Minibinder variants against bacterial SsrA-binding protein

The site on SsrA-binding protein is a chemically mixed surface of strands and loops, where valine, leucine and glycine lie among several lysines, a glutamate and a histidine. The problem for a binder is to cover nonpolar surface without stripping water from polar groups that it cannot pair with. The binder here is a helical minibinder of 94 residues.

Target sequence: MGIKIISDNRSARHHFEILETLETGVVLKGSEVKSIRQGKVNLKDAYCRVDRGELFLFQCHISPYEEAGPMAPDPTRVRKLLAHKMEIDKLAAKAQQGGLAIVPTKMYFKNGKVKVEVALGKGKKLHDKRESLKQKDAQREAQQALKSHS

Starting binder sequence: MSKDLKKLIKLEKEYQKAKKEKEQKKLAKELIKLLKKLEKKSKDENLKDMYNSIAYILEFYLDQDISLKDAKRPVRQYMEQFLAYLKEKERKQQ

In silico complex, binder last:
């Protein structure tokens, strides 16, 4: 293995048929890495979106590290995922073409670095409708966050 | 502002302007070295976290052999947070 799982998003696997996966790096503040080492991560409501060729992670909850001070980050702030640009573009094209979701499936340590596995997922039958509405709301929120973040 | 802090700001600007991959890699390595030095010297936990985050971004792109052009945007974003933090610190009349 050589991998230490920090958070496994079983909710994503329950709601989506997983078609493809991609290992990504994640841009973290130093205090967030400390919280992750303590296992204080929740991916249940998390999702990803590609914007202008960049991959972003939304609603990933990382509890504030208690000694971070007044600059402590928002627990669910938008975070950039790092991957080869061709892989990001391929994910985006497939997601758009098929109306598919991009969701984080797990967060783990690999060789001392935090990684996020993201997946291309097809929503299952009746809950496709509910997940689609959730995605529209999340997309609206994400666009607002990216505008203020940029 | 310390000599090392001025050097960090200058190096980051040079990295953002660099067009050639070889120079981008050289500047990224210099940045990582300086960021780690600053982190060890700092007693401010927020600054330590900011230095480590920027170094992590640069290290990820170097370790994965991904173009350091792609790291420019996240590095800039973290530098802006860092500069805003320093500015707020100075407003407290030191």
């Amino acid at each position: 293995m050589g991998i230490k799982i920090i958070s496994d998003n079983r909710s994503a696997r329950h709601h989506f048929e997983i078609l493809e996966t991609l290992e990504t790096g994640v841009v973290l503040k130093g205090s967030e890495v400390k919280s992750i080492r303590q296992g204080k991560v929740n991916l249940k409501d998390a999702y990803c979106r590609v914007d202008r060729g960049e991959l972003f992670l939304f609603q990933c909850h990382i509890s504030p590290y208690e000694e971070a001070g007044p600059m402590a980050p928002d627990p669910t702030r938008v975070r950039k995922l790092l991957a080869h640009k061709m892989e990001i573009d391929k994910l985006a094209a497939k997601a758009q073409q098929g109306g598919l979701a991009i969701v984080p499936t797990k967060m783990y340590f690999k060789n001392g670095k935090v990684k996020v596995e993201v997946a291309l997922g097809k929503g299952k039958k009746l809950h496709d409708k509910r997940e689609s509405l959730k995605q529209k709301d999340a997309q609206r929120e994400a666009q607002q966050a990216l505008k203020s973040h940029s | 502002m310390s000599k090392d802090l001025k050097k960090l700001i200058k190096l980051e600007k040079e990295y953002q302007k660099a067009k050639k991959e070889k120079e981008q890699k050289k500047l990224a390595k210099e940045l990582i070295k300086l960021l780690k030095k600053l982190e060890k010297k700092s007693k401010d936990e927020n600054l330590k976290d900011m230095y480590n985050s920027i170094a992590y971004i640069l290290e990820f792109y170097l370790d994965q052999d991904i173009s350091l052009k792609d790291a420019k945007r996240p590095v800039r974003q973290y530098m802006e947070q860092f500069l805003a933090y320093l500015k707020e610190k100075e407003r407290k009349q030191q």

All structures and outcomes are computed rather than measured, and each effect comes from comparing predicted interfaces. Each candidate is built on the best design so far, called the reference, and judged against it. The first reference is the starting design, which has no reliable placement on the target.

The first candidate, D49L, replaces an aspartate in binder helix 3 whose contacts cannot be assigned. Predicted binding is weaker. The placement stays uncertain, so no contact explains the loss, and D49 stays.

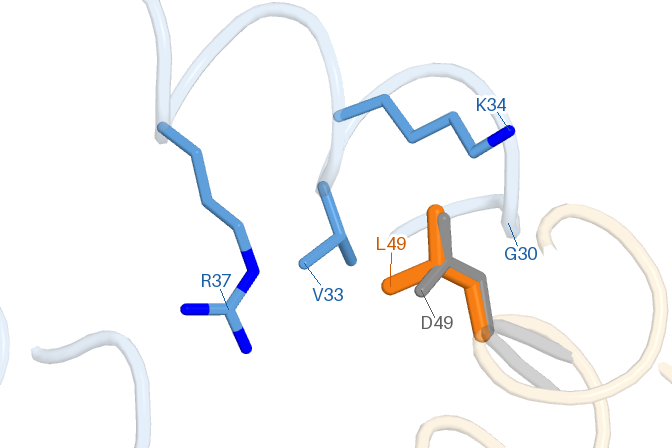
D49L near target G30, V33, K34 and R37, with the old binder laid onto the new pose, the old side chain gray, the new one orange and target residues blue. The close-ups each come from a single predicted structure, whose polar contacts are dashed; the text follows the consensus of the predictions, so the two can differ.

N46K puts a positive charge on helix 3 in place of an asparagine, also without assignable contacts. Predicted binding is essentially unchanged. The lysine finds no consistent partner on the target, which may be why it matters little, and it is not kept.

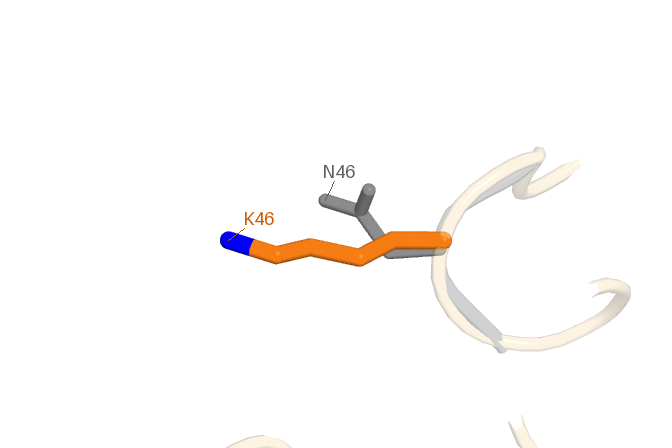
N46K, with the old binder laid onto the new pose and no target residue close enough to draw.

Y78W enlarges an aromatic residue in binder helix 4, whose partners in the reference are unknown. This candidate is predicted to bind worse and is dropped. It has no dependable pose from which to read a cause.

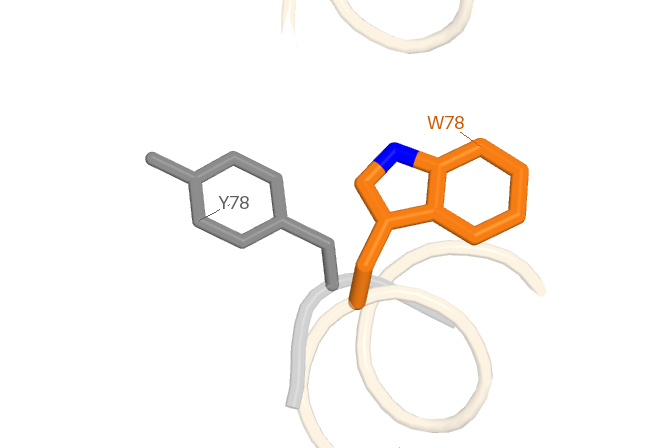
Y78W, with the old binder overlaid on the new pose and no target residue within drawing range.

S53K exchanges a small helix 3 serine, with no defined contacts, for a long, positive side chain. The mutation is predicted to be harmful. The complex remains unresolved, leaving both size and charge as possible causes.

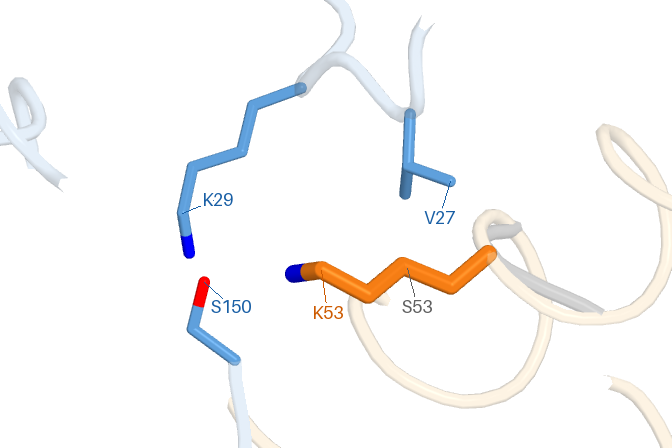
S53K near target V27, K29 and S150, with the old binder laid onto the new pose.

S53D gives the same serine position a negative charge. Predicted binding is reduced, again without a reliable pose, and serine stays. Since both charges fare poorly, the position may disfavor charged or larger polar side chains in general.

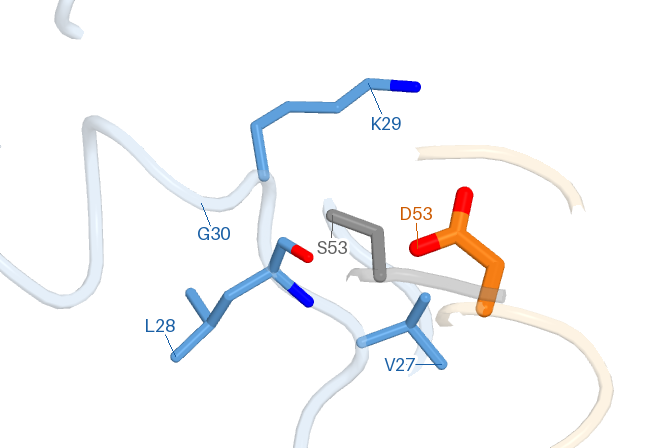
S53D beside target V27, L28, K29 and G30.

S53P replaces that serine with a compact, nonpolar ring. Predicted binding is stronger, and this candidate becomes the reference. The binder now has a defined placement, with P53 resting against target V27 and K29. Proline often strains a helix, but here the benefit of a small nonpolar group beside a valine and the hydrocarbon stem of a lysine may outweigh that cost.

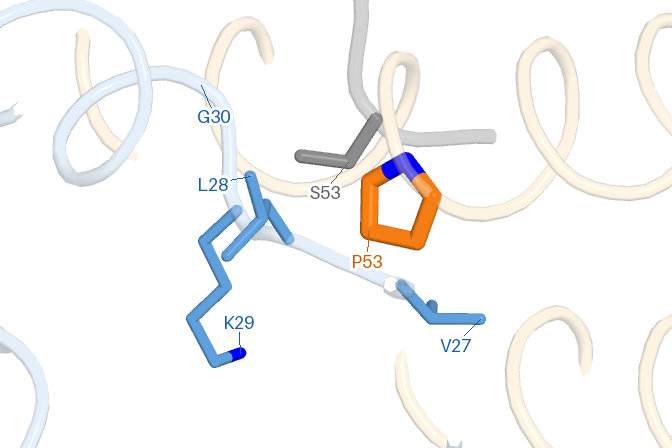
S53P beside target V27, L28, K29 and G30.

N52Y alters the neighboring helix 3 asparagine, which hydrogen bonds to the backbone of target L28 and lies against G30. Predicted binding is greatly improved, and the mutation is carried forward. The tyrosine gives up that hydrogen bond but spreads over target L28, K29, G30 and V33. Elsewhere, binder Y56 gains a hydrogen bond to the backbone of target V26, and binder E59 meets target K113. Binder P53 eases off target K29, and binder R73 no longer sits near the like charge of target R52. The broad ring probably buries more nonpolar surface and helps seat the whole helix.

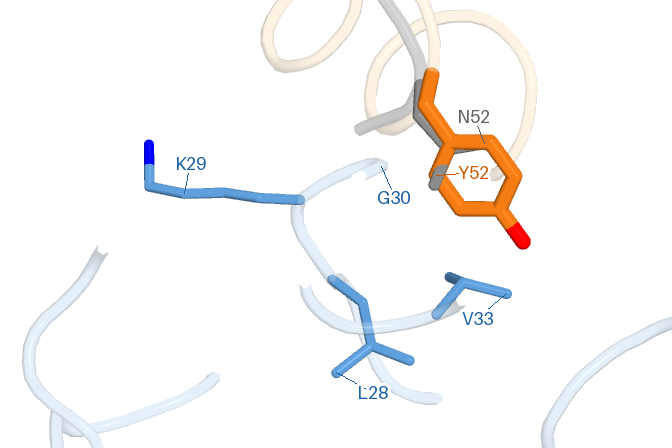
N52Y with target L28, K29, G30 and V33.

F60Y adds a hydroxyl to a helix 3 phenylalanine that lies on target G25, L82 and A83. The candidate is predicted to bind worse, so F60 stays. The tyrosine retains target G25 and L82 and hydrogen bonds to the L82 backbone, but loses A83, while binder Y56 picks up target V27. The new hydrogen bond may not repay the cost of taking a hydroxyl out of water and fitting it into a snug spot.

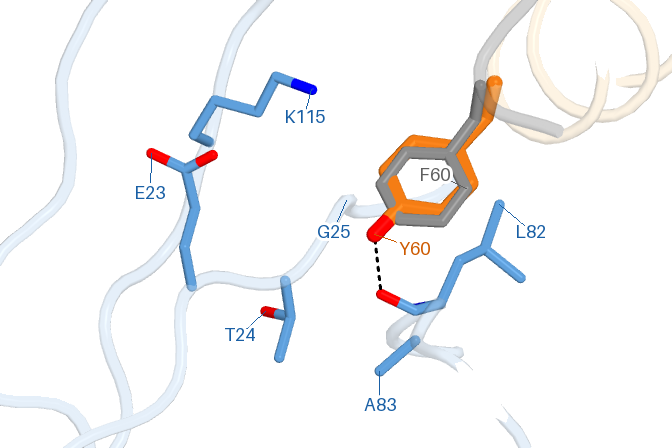
F60Y among target E23, T24, G25, L82, A83 and K115.

D49L returns on the current reference, where the aspartate leans on target K29 and hydrogen bonds to the backbone of G30 and S31 and to the S31 side chain. Predicted binding is much weaker, and the binder loses its defined placement. Leucine is similar in size but its side chain cannot accept hydrogen bonds, which suggests that the carboxylate anchors the binder to this stretch of the target.

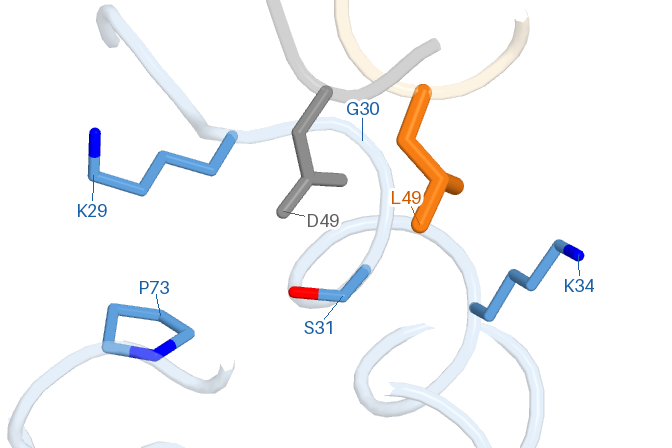
D49L with target K29, G30, S31, K34 and P73.

D49P puts proline in place of the same aspartate, with its hydrogen bonds to target G30 and S31. This is predicted to be very harmful, and no reliable pose remains. Proline may also distort the helix, but the feature it shares with leucine is the missing carboxylate. D49 is retained.

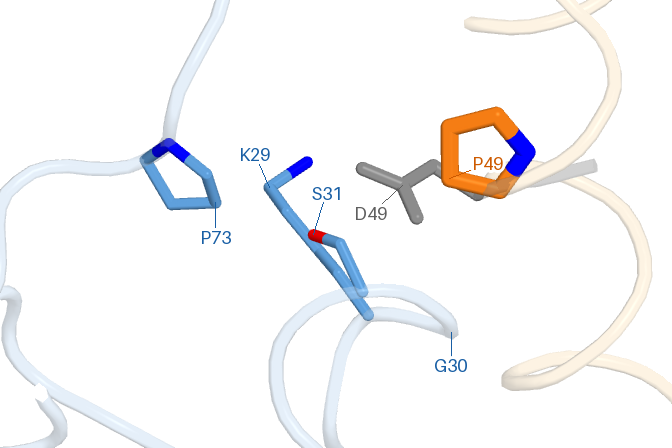
D49P laid onto the earlier design's pose, near target K29, G30, S31 and P73.

M50Y changes a helix 3 methionine that makes no consistent contact with the target. Predicted binding is improved, making this the new reference. The tyrosine only grazes target K29, so direct contacts do little to explain the gain.

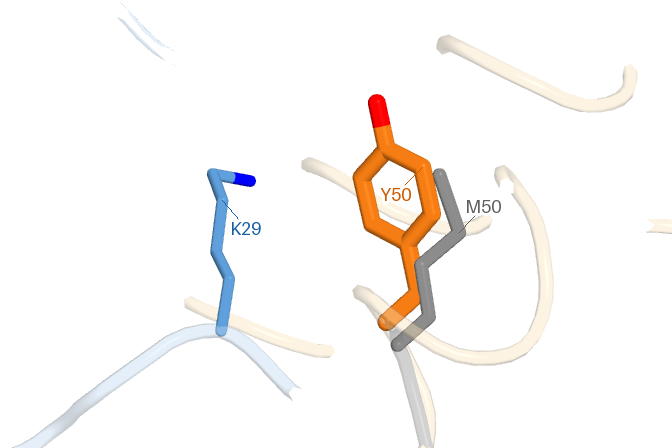
M50Y beside target K29.

I66K places a lysine in the binder loop between helices 3 and 4, where isoleucine rests on target H84. The mutation is predicted to be harmless but brings no gain, and the reference stands. Lysine keeps the H84 contact, presumably through its hydrocarbon stem. Binder F60 also reaches target T24, and binder Y61 meets target A83 and hydrogen bonds to its backbone, so added contacts alone do not guarantee a better prediction.

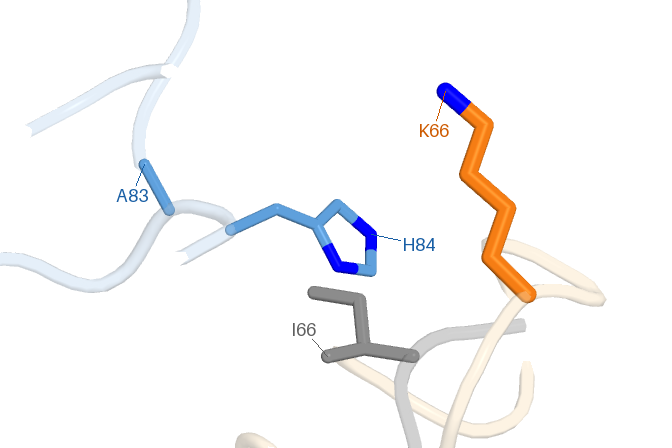
I66K with target A83 and H84.

S67G removes the side chain of the next loop residue, a serine with no lasting target contact. Predicted binding is reduced, and serine stays. The glycine just brushes target H84, while contacts shift across the interface. Binder K48, F60 and the D65 backbone gain contacts with target G30, K115 and H84, respectively. Binder E45 loses its salt bridge to target K34, and binder F60 and Y61 come away from target A83 and L82, respectively. A more flexible loop may seat these rings less well in this particular background.

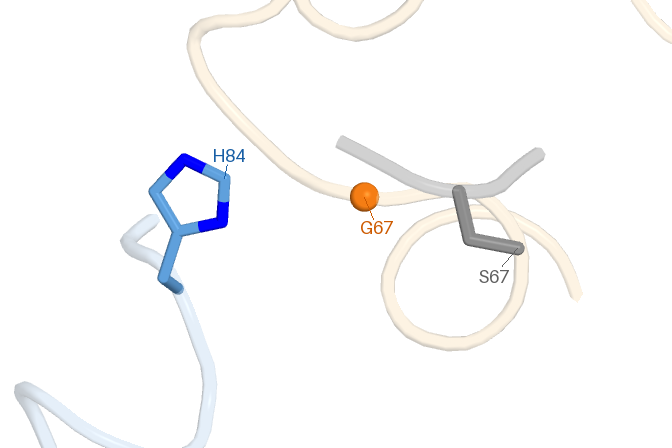
S67G beside target H84.

P53A+I66K changes both the helix 3 proline, now only in light contact with target V27, L28 and K29, and the loop isoleucine on target H84. Predicted binding is stronger, and both mutations enter the reference. Binder A53 skims target V27, and binder K66 stays on target H84. Binder F60 adds target T24 and K115, and binder Y61 hydrogen bonds to the target A83 backbone. Lost are the salt bridge from binder E45 to target K34, the contact of binder N46 with target M71, and the hydrogen bond from binder D49 to the target S31 backbone. Since I66K alone is neutral on the same reference, the gain likely comes from P53A, by itself or in concert with the lysine. Alanine stays small and nonpolar while suiting a helix better than proline.

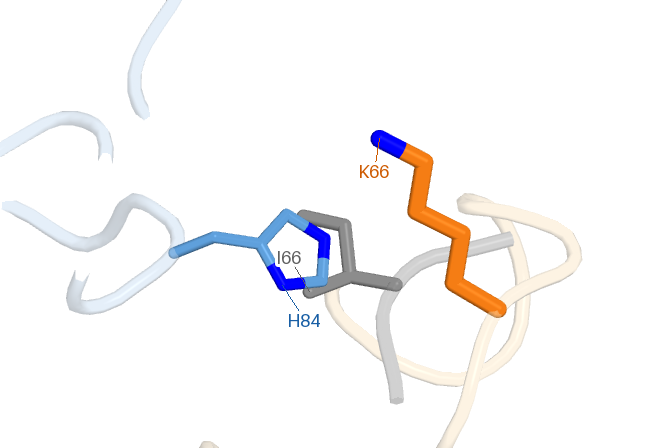
I66K from the P53A+I66K candidate, beside target H84, with the old binder laid onto the new pose.

D63E+S67G lengthens a helix 3 aspartate that forms a salt bridge with target K113, and trims the loop serine, which now lightly touches target H84. Predicted binding is about unchanged, and neither mutation is kept. The glutamate pairs with both target K113 and K115, while the glycine remains at the edge of H84. The added salt bridge might offset a cost of glycine, but neither mutation is tested alone on this reference.

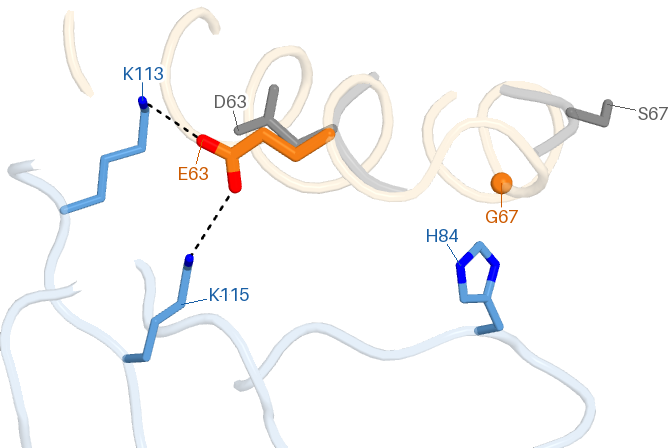
D63E+S67G with target H84, K113 and K115.

The best design overall is the P53A+I66K candidate. It differs from the start by M50Y+N52Y+S53A+I66K, is predicted to bind far better, and has a confidently modelled interface.

Final binder sequence: MSKDLKKLIKLEKEYQKAKKEKEQKKLAKELIKLLKKLEKKSKDENLKDYYYAIAYILEFYLDQDKSLKDAKRPVRQYMEQFLAYLKEKERKQQ

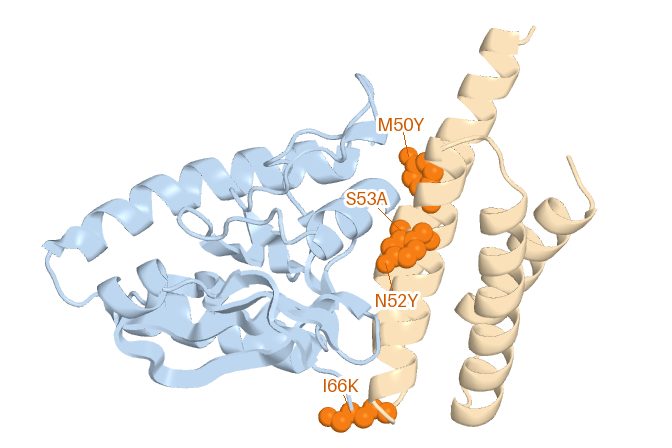
The whole final complex, with the target pale blue, the binder pale orange and the side chains that differ from the start as orange spheres.

The predictions favor a binder that lays an aromatic, largely nonpolar face of helix 3 across this site. Binder Y52 covers target L28 and V33, where a large ring does much better than asparagine. Binder F60 lies on target T24, G25, L82, A83 and K115 and is better without a hydroxyl. Position 53, beside target V27, suits a small nonpolar residue, with alanine the apparent best. Tyrosine is preferred to methionine at binder position 50, for unclear reasons. Acidic residues flank this face: binder D49 hydrogen bonds to the target G30 backbone, and binder D63 pairs with target K113, a role that glutamate also appears able to fill.

Other positions are supported mainly by the modelled structure. Binder Y56, I57 and Y61 gather around target L82, with Y56 hydrogen bonding to the target backbone at V26 and V114, and Y61 at A83. Binder E59 lies against target K113, and either lysine or isoleucine at binder position 66 can cover target H84. From helix 4, binder D70 engages target H84 and K85, binder R73 and Q77 pair with target E54, and binder Y78 rests on target V27.

The predictions weigh most heavily against replacing the binder's D49 carboxylate with a nonpolar side chain. They also disfavor a charge at position 53, tyrosine at 60 and, in the backgrounds where each is tested alone, glycine at 67 and tryptophan at 78.